Side-chain substitutions in a nanobody modelled against a DUF86 domain-containing protein

The surface covered by the nanobody was a mostly helical face of a DUF86 domain-containing protein, where hydrophobic side chains lay among acidic and polar ones. The structures and binding effects described here, however plausible, were computed rather than measured. Residues are numbered sequentially along each chain, without an antibody numbering scheme.

Target sequence: MKKDDTVYLRHILDAIAQIELYLQGVSREHFLRTKLLQDGVVRQLEIIGEASRNLSDELRQRHPEVPWSQIISLRNRVIHAYFNVSVEIVWEIAQNDLPVLRSQIKSILTELAGS

Starting nanobody sequence: QVQLQESGGGLVQAGGSLRLSCAKSGRTTTIQVMGWFRQAPGKEREFVAAIYGEYGTTNYADSVKGRFTILRDKGMNTAYLQMNSLEPEDTAVYYCAANLFIFGGDEEPQFWGQGTQVTVSS

Computed backbone of the complex, before any changes:
């Protein structure tokens, strides 16, 4: 495994943690009205997508349980968000997808550390 | 794995209504997105409607807005497509589709049903 993969996996975890911090104590209605929070979360999703794109093909192929192509594709859609991804969907991702992704990335890091 | 089964298709007169159902079976994996696509003979499969996650965000193709309503049960085990004011141009095979992740949205379905025929006569 490339040493660079571990760096990008940690970047993904850091971005998820930053989103969790931004949204601590934030209701859905507050998020939908607050452009600064929306932009902050979107920026972190872009970082997740870019880090995922930079992972080795080997690592992505070994872990098909993670939706790598969908995560990478989202980065492109989120960059152009005014046409493709609503803030309601951004909220849904943050609440429902990111906890699962965090667990998957932690599991991969544990696997790499134990080999 | 996850299996999707459509029902409720059939023949209906223009201006009529029809309600499609899609039941999920198989593993107890949580589905985050359920939706409907359709394919008329000789045309590419096109998006119709989708419903997302815990908060029930919906998205519709422009051609069906105001006429079709997507609904789901609370477990995302069954999705429904209520189709009102049907037109002959709505004639197609309707496919249920699903994703485990909202990341995939309504553009990259992981699972597909077998399809159910809807025929709208003049």
């Amino acid at each position: 495994m490339k040493k660079d993969d571990t760096v990008y996996l940690r970047h993904i975890l850091d971005a998820i943690a930053q989103i969790e911090l931004y949204l601590q104590g934030v209701s859905r209605e507050h998020f939908l009205r607050t452009k600064l929070l929306q932009d902050g979360v979107v920026r972190q999703l872009e970082i997740i997508g870019e880090a995922s794109r930079n992972l080795s093909d080997e690592l992505r192929q070994r872990h098909p349980e993670v939706p790598w192509s969908q995560i990478i594709s989202l980065r492109n859609r989120v960059i152009h968000a005014y046409f493709n991804v609503s803030v309601e969907i951004v909220w849904e991702i943050a609440q429902n997808d990111l906890p699962v992704l965090r667990s998957q990335i932690k599991s991969i890091l544990t696997e790499l550390a134990g080999s | 794995q996850v299996q999707l089964q459509e029902s409720g298709g059939g023949l209906v007169q223009a201006g009529g209504s029809l309600r499609l159902s899609c039941a999920k079976s198989g593993r107890t994996t949580t589905i985050q997105v359920m939706g409907w696509f359709r394919q008329a003979p000789g045309k590419e499969r096109e998006f119709v409607a989708a419903i997302y996650g815990e908060y029930g965000t919906t998205n519709y193709a422009d051609s069906v807005k105001g006429r079709f309503t997507i609904l789901r049960d609370k477990g995302m085990n069954t999705a429904y497509l209520q189709m009102n004011s049907l037109e002959p141009e709505d004639t197609a095979v309707y496919y249920c589709a699903a994703n485990l992740f909202i990341f995939g949205g309504d553009e990259e379905p992981q699972f597909w049903g077998q399809g159910t025929q809807v025929t709208v006569s003049s």

In the starting model, the binder's CDR2 loop lay across target R28, E88, I89, W91, E92 and Q95. CDR3 covered a neighbouring patch that included target P67, Q70, I71, L74, R77, I93, D97, L98, V100 and L101. Each step modified the running best and was compared with it. Below, target residues are labelled as such, and all others belong to the binder.

Step 1 combined E54→T in CDR2 with I102→V and E107→D in CDR3. The backbone of E54 had hydrogen-bonded to target E92, I102 had touched target E92, I93, N96 and D97, and E107 had formed a salt bridge with target R77. Set against the starting design, the variant showed superior predicted binding and became the running best. T54 added a hydrogen bond to target N96, V102 kept all but the N96 contact, and D107 lost the salt bridge. Removing an acid beside target E92 may have helped, but no substitution was isolated.

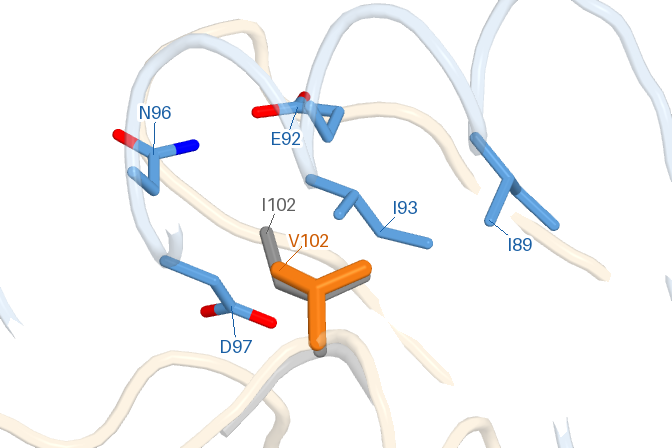
I102→V near target E92, I93 and D97, with the old side chain in gray, the new one in orange and target residues in blue. Each close-up shows one of several predicted models, with close polar atoms joined by dashes; the discussion ignores those that don't recur across predictions.

Step 2 made N99→D in CDR3, where the asparagine had hydrogen-bonded to target Q70. Modelled binding was greatly diminished. D99 formed a salt bridge with target R77, but the nanobody moved and Y55 lost target W91 and Q95. The new charge pair apparently came at the expense of the wider fit.

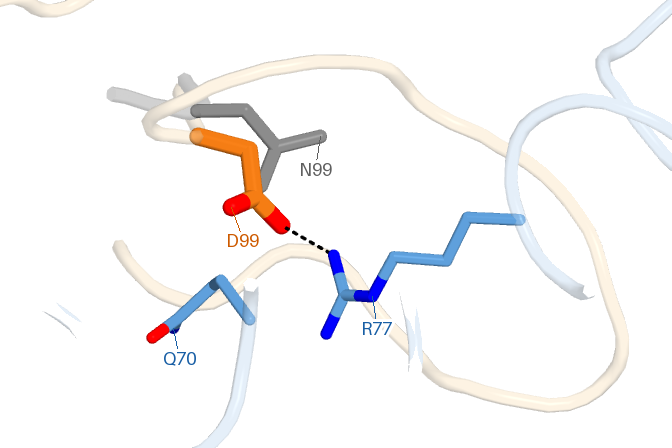
N99→D with target Q70 and R77, the old binder superimposed on the new pose.

Step 3 made Q32→K in CDR1, replacing a glutamine that rested against target N96. The substitution weakened predicted affinity. K32 kept that contact and added a hydrogen bond to the same residue's backbone, while E108 lost one to target S73. The local contacts did not explain the result.

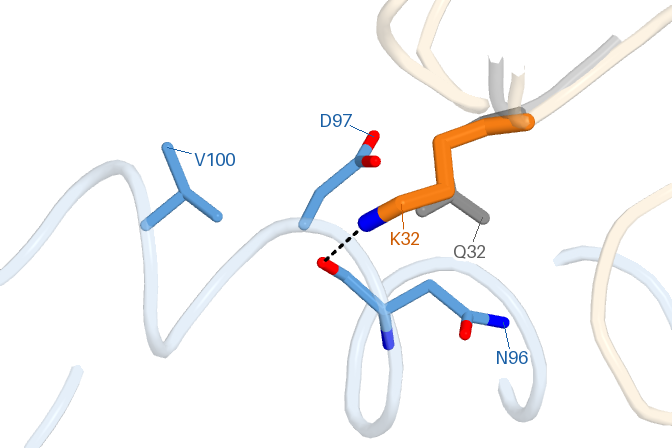
Q32→K beside target N96, D97 and V100.

Step 4 made F101→I in CDR3, where the ring had covered target P67, D97 and V100. Against the running best, computed binding was far inferior. I101 reached target Q70 but lost V100, and nearby F103 lost its packing with target I71 and D97. The flat ring probably both covered this patch and helped seat F103.

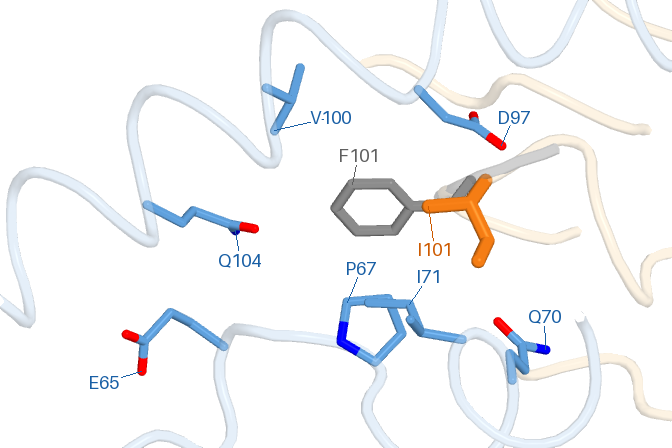
F101→I among target P67, Q70, D97 and V100.

Step 5 combined G53→D and Y55→E in CDR2 with F101→W. G53 had grazed target E92 and N96, Y55 had lain against target R28, W91, E92 and Q95, and F101 had covered target P67, D97 and V100. The mutant's predicted binding was sharply diminished. W101 extended to target L101 and Q104, but D53 made no lasting contact and E55 retained only target R28, now through a salt bridge. Backbone hydrogen bonds from T54 and G56 to target E92 disappeared. Adding acids near that glutamate was a plausible cause, though the tryptophan's share remained unknown.

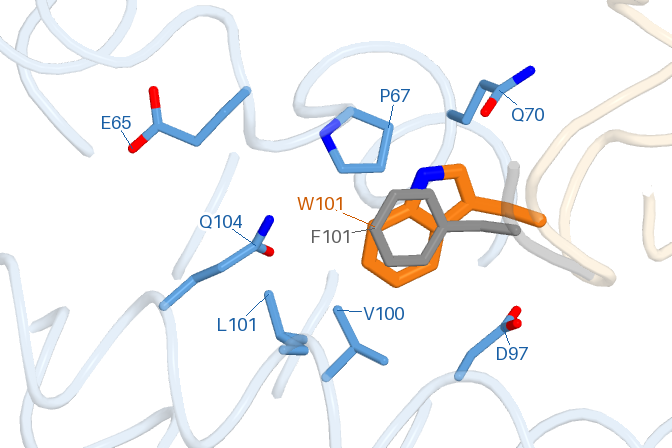
F101→W with target P67, D97, V100, L101 and Q104.

Step 6 made D107→Y, replacing an aspartate that only brushed target R77. This improved predicted affinity, and Y107 was carried forward. The tyrosine lay against target Q70, S73, L74 and R77 and hydrogen-bonded to the Q70 backbone. Its ring likely covered surface that the short acid had left unused, outweighing hydrogen bonds lost at T54, G56 and N99.

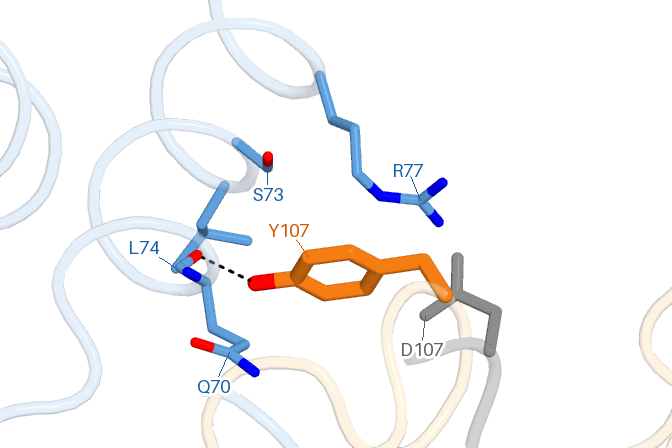
D107→Y alongside target Q70, S73, L74 and R77.

Step 7 combined T29→V in CDR1, T57→V in CDR2 and Y107→D. T29 had no persistent contact, T57 had touched target E88 and hydrogen-bonded to target E92, and Y107 had spanned the patch around target L74. Computed binding proved inferior to that of the running best. V29 remained uninvolved, V57 touched target E88 and I89 without the hydrogen bond, and D107 again made only slight contact. The result agreed with step 6, although the lost hydroxyl at 57 may also have mattered.

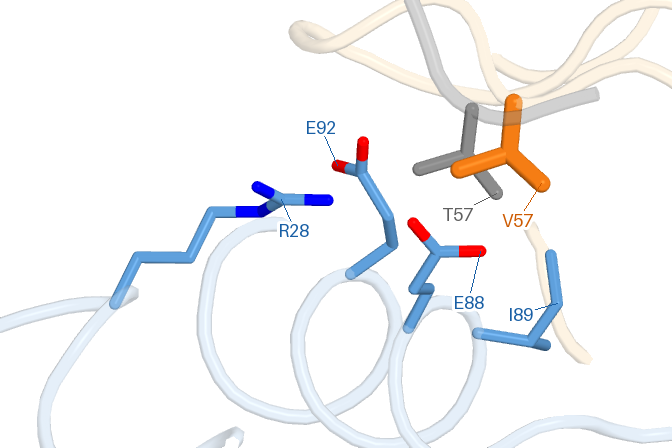
T57→V near target E88, I89 and E92.

Step 8 made T57→N alone, at the threonine contacting target E88 and E92. Predicted binding was diminished. N57 hydrogen-bonded to target R28 and E92, but Y52 and Y55 lost interactions with target E92, and Y55 also left target Q95. Hydrogen bonding alone thus seemed insufficient, and threonine's compact shape may have suited the loop better.

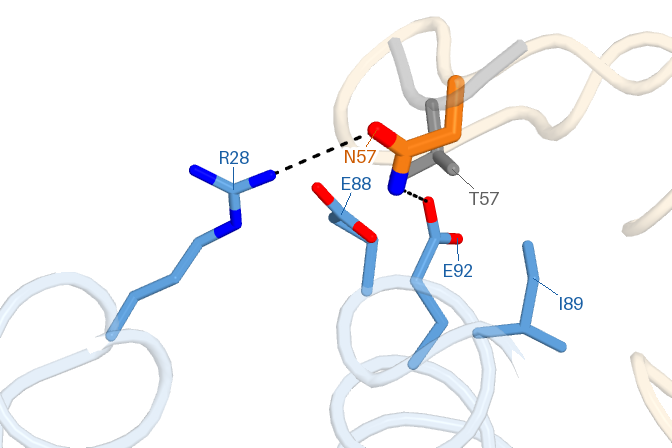
T57→N with target R28, E88 and E92.

Step 9 made Y55→L, removing the ring that met target R28, W91, E92 and Q95. Modelled affinity weakened. L55 only skimmed target R28 and E92, suggesting that leucine lacked the reach and flat face needed to span this site.

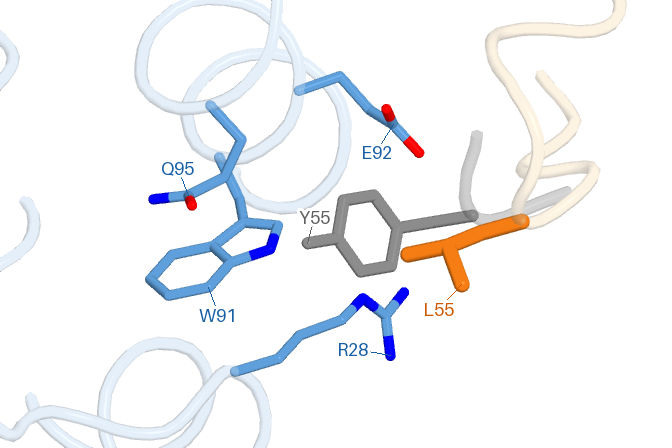
Y55→L among target R28, W91, E92 and Q95.

Step 10 made G104→A in CDR3, where the glycine had lightly touched target Q70. The variant's predicted binding was inferior. A104 packed against target Q70, and CDR2 gained backbone hydrogen bonds but lost packing with target I89 and E92. Even a methyl group may have altered how the loop sat.

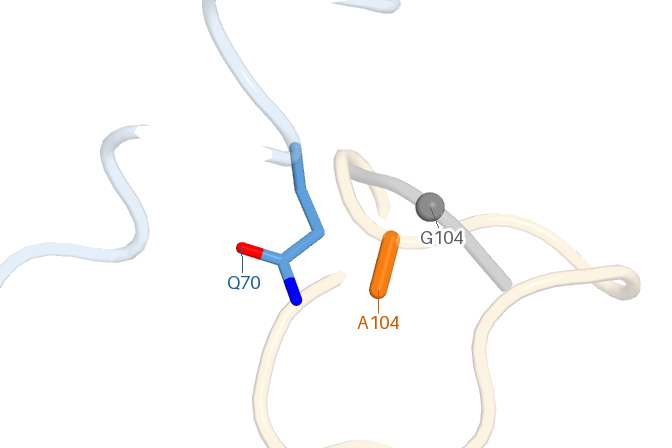
G104→A next to target Q70.

Step 11 combined T54→V, F101→I and, in CDR3, E108→R. T54 had hydrogen-bonded to target N96, F101 had covered target P67, D97 and V100, and E108 had hydrogen-bonded to target S69, Q70 and S73. Computed binding was greatly diminished, and the nanobody could not be placed reliably. F101→I had been costly alone in step 4, so the effects of the other substitutions could not be judged.

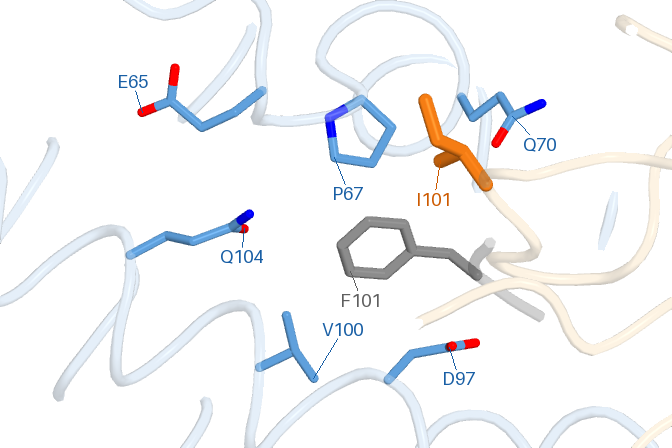
F101→I with target P67, D97 and V100.

Step 12 combined T57→L with D106→W and E108→S in CDR3. T57 had contacted target E88 and E92, D106 had grazed target R77 and I89, and E108 had engaged target S69, Q70 and S73. Together the substitutions weakened predicted affinity. L57 lost the hydrogen bond to target E92, W106 found no stable partner, and S108 kept only a backbone bond to target Q70. The lost polar contacts offered a likely explanation, without singling out one position.

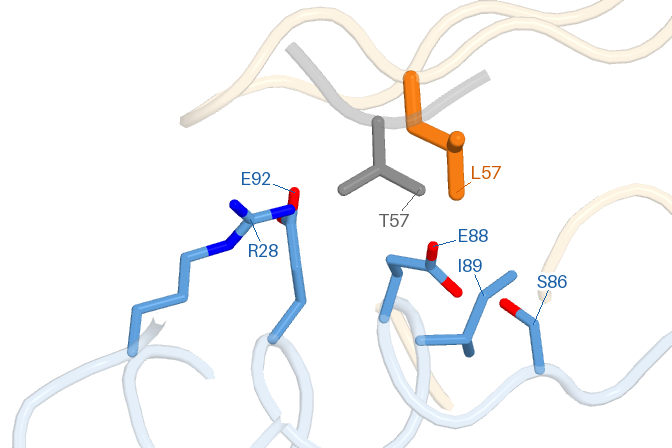
T57→L near target E88, I89 and E92.

Step 13 made F103→R. The ring had sat among target Q70, I71, L74, I93, D97 and L98, with its backbone hydrogen-bonded to target D97. Relative to the running best, modelled binding was far inferior, and no dependable binding position emerged. This largely hydrophobic pocket presumably could not accommodate a charge, despite the nearby aspartate.

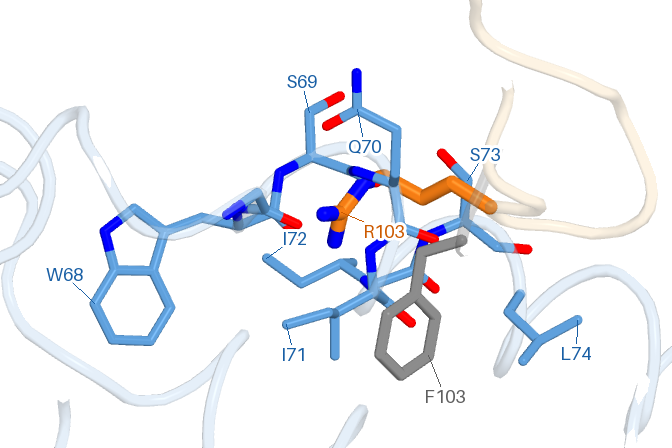
F103→R near target Q70, I71 and L74, the variant superimposed on the earlier design's pose.

Step 14 made V102→W, at a valine that touched target E92, I93 and D97. Predicted binding fell steeply, again leaving the nanobody's placement uncertain. Both isoleucine and valine had fitted here, so the indole was probably too bulky.

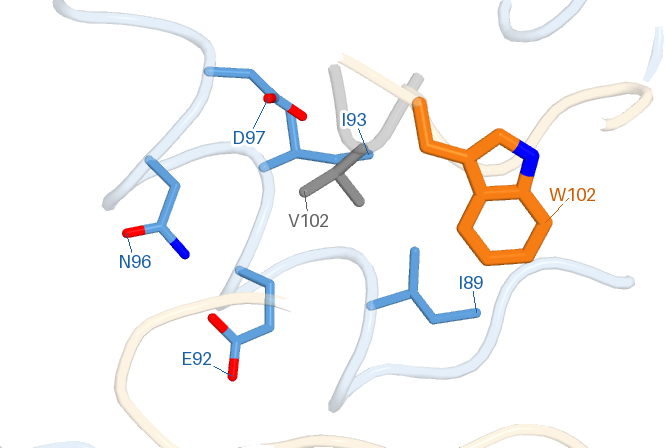
V102→W with target E92, I93, N96 and D97.

Step 15 combined N59→M in CDR2 with D106→L and Y107→V. N59 had touched target I89, D106 had brushed target R77 and I89, and Y107 had covered target Q70, S73, L74 and R77. Predicted affinity stayed about the same, and the running best was retained. M59 still met target I89, L106 grazed target Q70, and V107 kept only Q70. The nanobody settled differently, bringing V102 and F103 against target P67, which may have offset the lost tyrosine contacts.

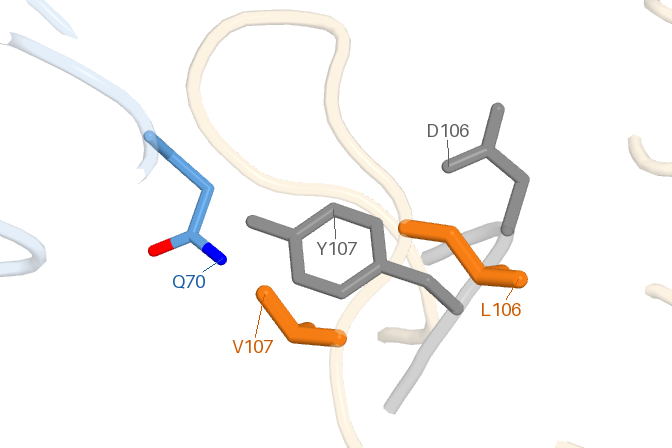
Y107→V and D106→L near target Q70, the old binder superimposed on the new pose.

Step 16 made F103→Y, adding a hydroxyl to the ring among target I71, L74, I93 and L98. In the comparison, computed binding was inferior. Y103 kept the old contacts and added target P67, while Y107 lost its hydrogen bond to target Q70. The hydroxyl gained no hydrogen bond to the target and may have been costly to bury.

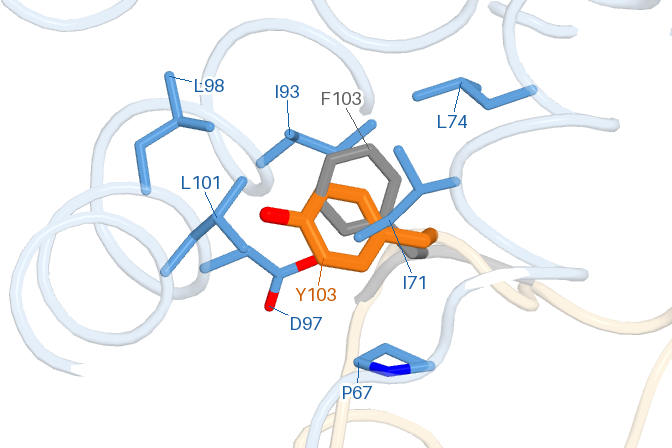
F103→Y among target P67, I71, L74, I93 and L98.

Step 17 made G104→N, at the glycine bordering target Q70. The mutant's predicted binding was diminished. N104 touched target Q70 and hydrogen-bonded to target R77, but Y107 lost its hold on target Q70. Together with the alanine result, this suggested that the loop needed glycine's small size or flexibility.

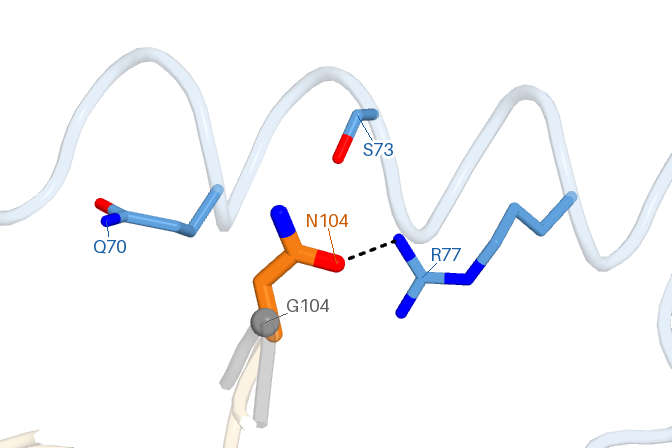
G104→N with target Q70, S73 and R77.

Step 18 made I31→L in CDR1, at a residue with no lasting target contact. The substitution improved predicted affinity and was kept. L31 also stayed clear of the target, but the backbones of T54, G56 and T57 gained hydrogen bonds to target E92, while some packing was lost elsewhere. An indirect effect on loop position was possible, though the contacts did not establish the cause.

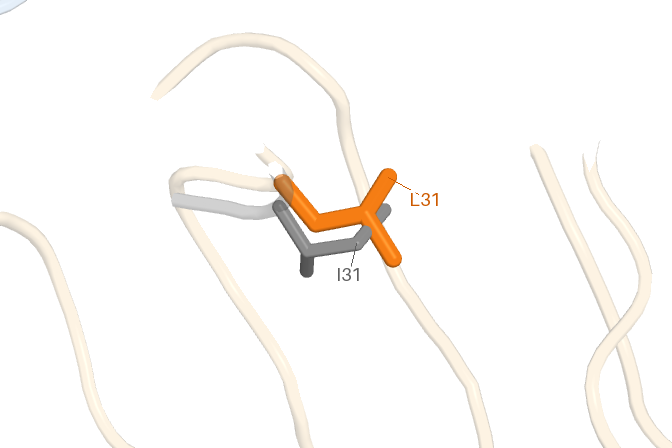
I31→L, with no target residue near enough to be drawn.

The best design overall carried I31→L, E54→T, I102→V and E107→Y relative to the start. Its predicted binding was far stronger than the starting design's, and its interface was modelled with confidence. In this model, Y107 retained only its contact with target R77.

Final nanobody sequence: QVQLQESGGGLVQAGGSLRLSCAKSGRTTTLQVMGWFRQAPGKEREFVAAIYGTYGTTNYADSVKGRFTILRDKGMNTAYLQMNSLEPEDTAVYYCAANLFVFGGDYEPQFWGQGTQVTVSS

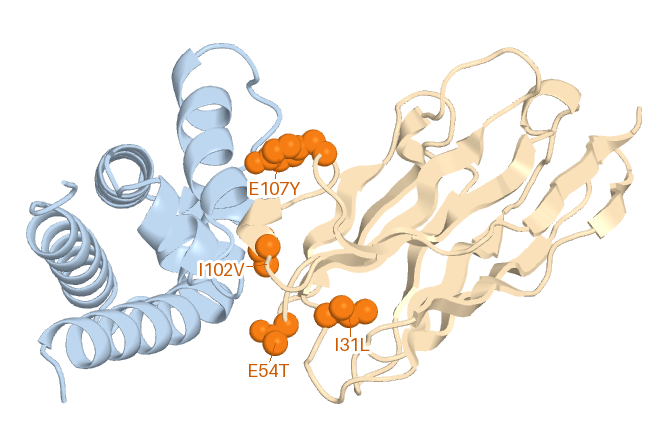
The final complex, with the target in pale blue, the binder in pale orange and side chains that differ from the start as orange spheres.

The predictions favored a CDR3 core with phenylalanine at 101 over target P67 and V100, a compact aliphatic residue at 102 against target I93, and phenylalanine at 103 in the pocket around target I71 and L74, with backbone hydrogen bonds to target D97. Neutral N99 and glycine at 104 suited the region beside target Q70. At 107, tyrosine was preferred to aspartate, although valine was tolerated alongside other substitutions. In CDR2, they favored tyrosine at 55 against target R28 and W91, threonine at 57, and backbone hydrogen bonds to target E92. Threonine at 54 and glutamate at 108 were compatible with this fit but were never tested alone.

The predictions disfavored charge or a hydroxyl at 103, bulk at 102, either side chain tried at 104, aliphatic replacements for the rings at 55 and 101, lysine at 32 and, less certainly, added acids near target E92. New salt bridges and hydrogen bonds generally did not pay when the existing fit was disturbed.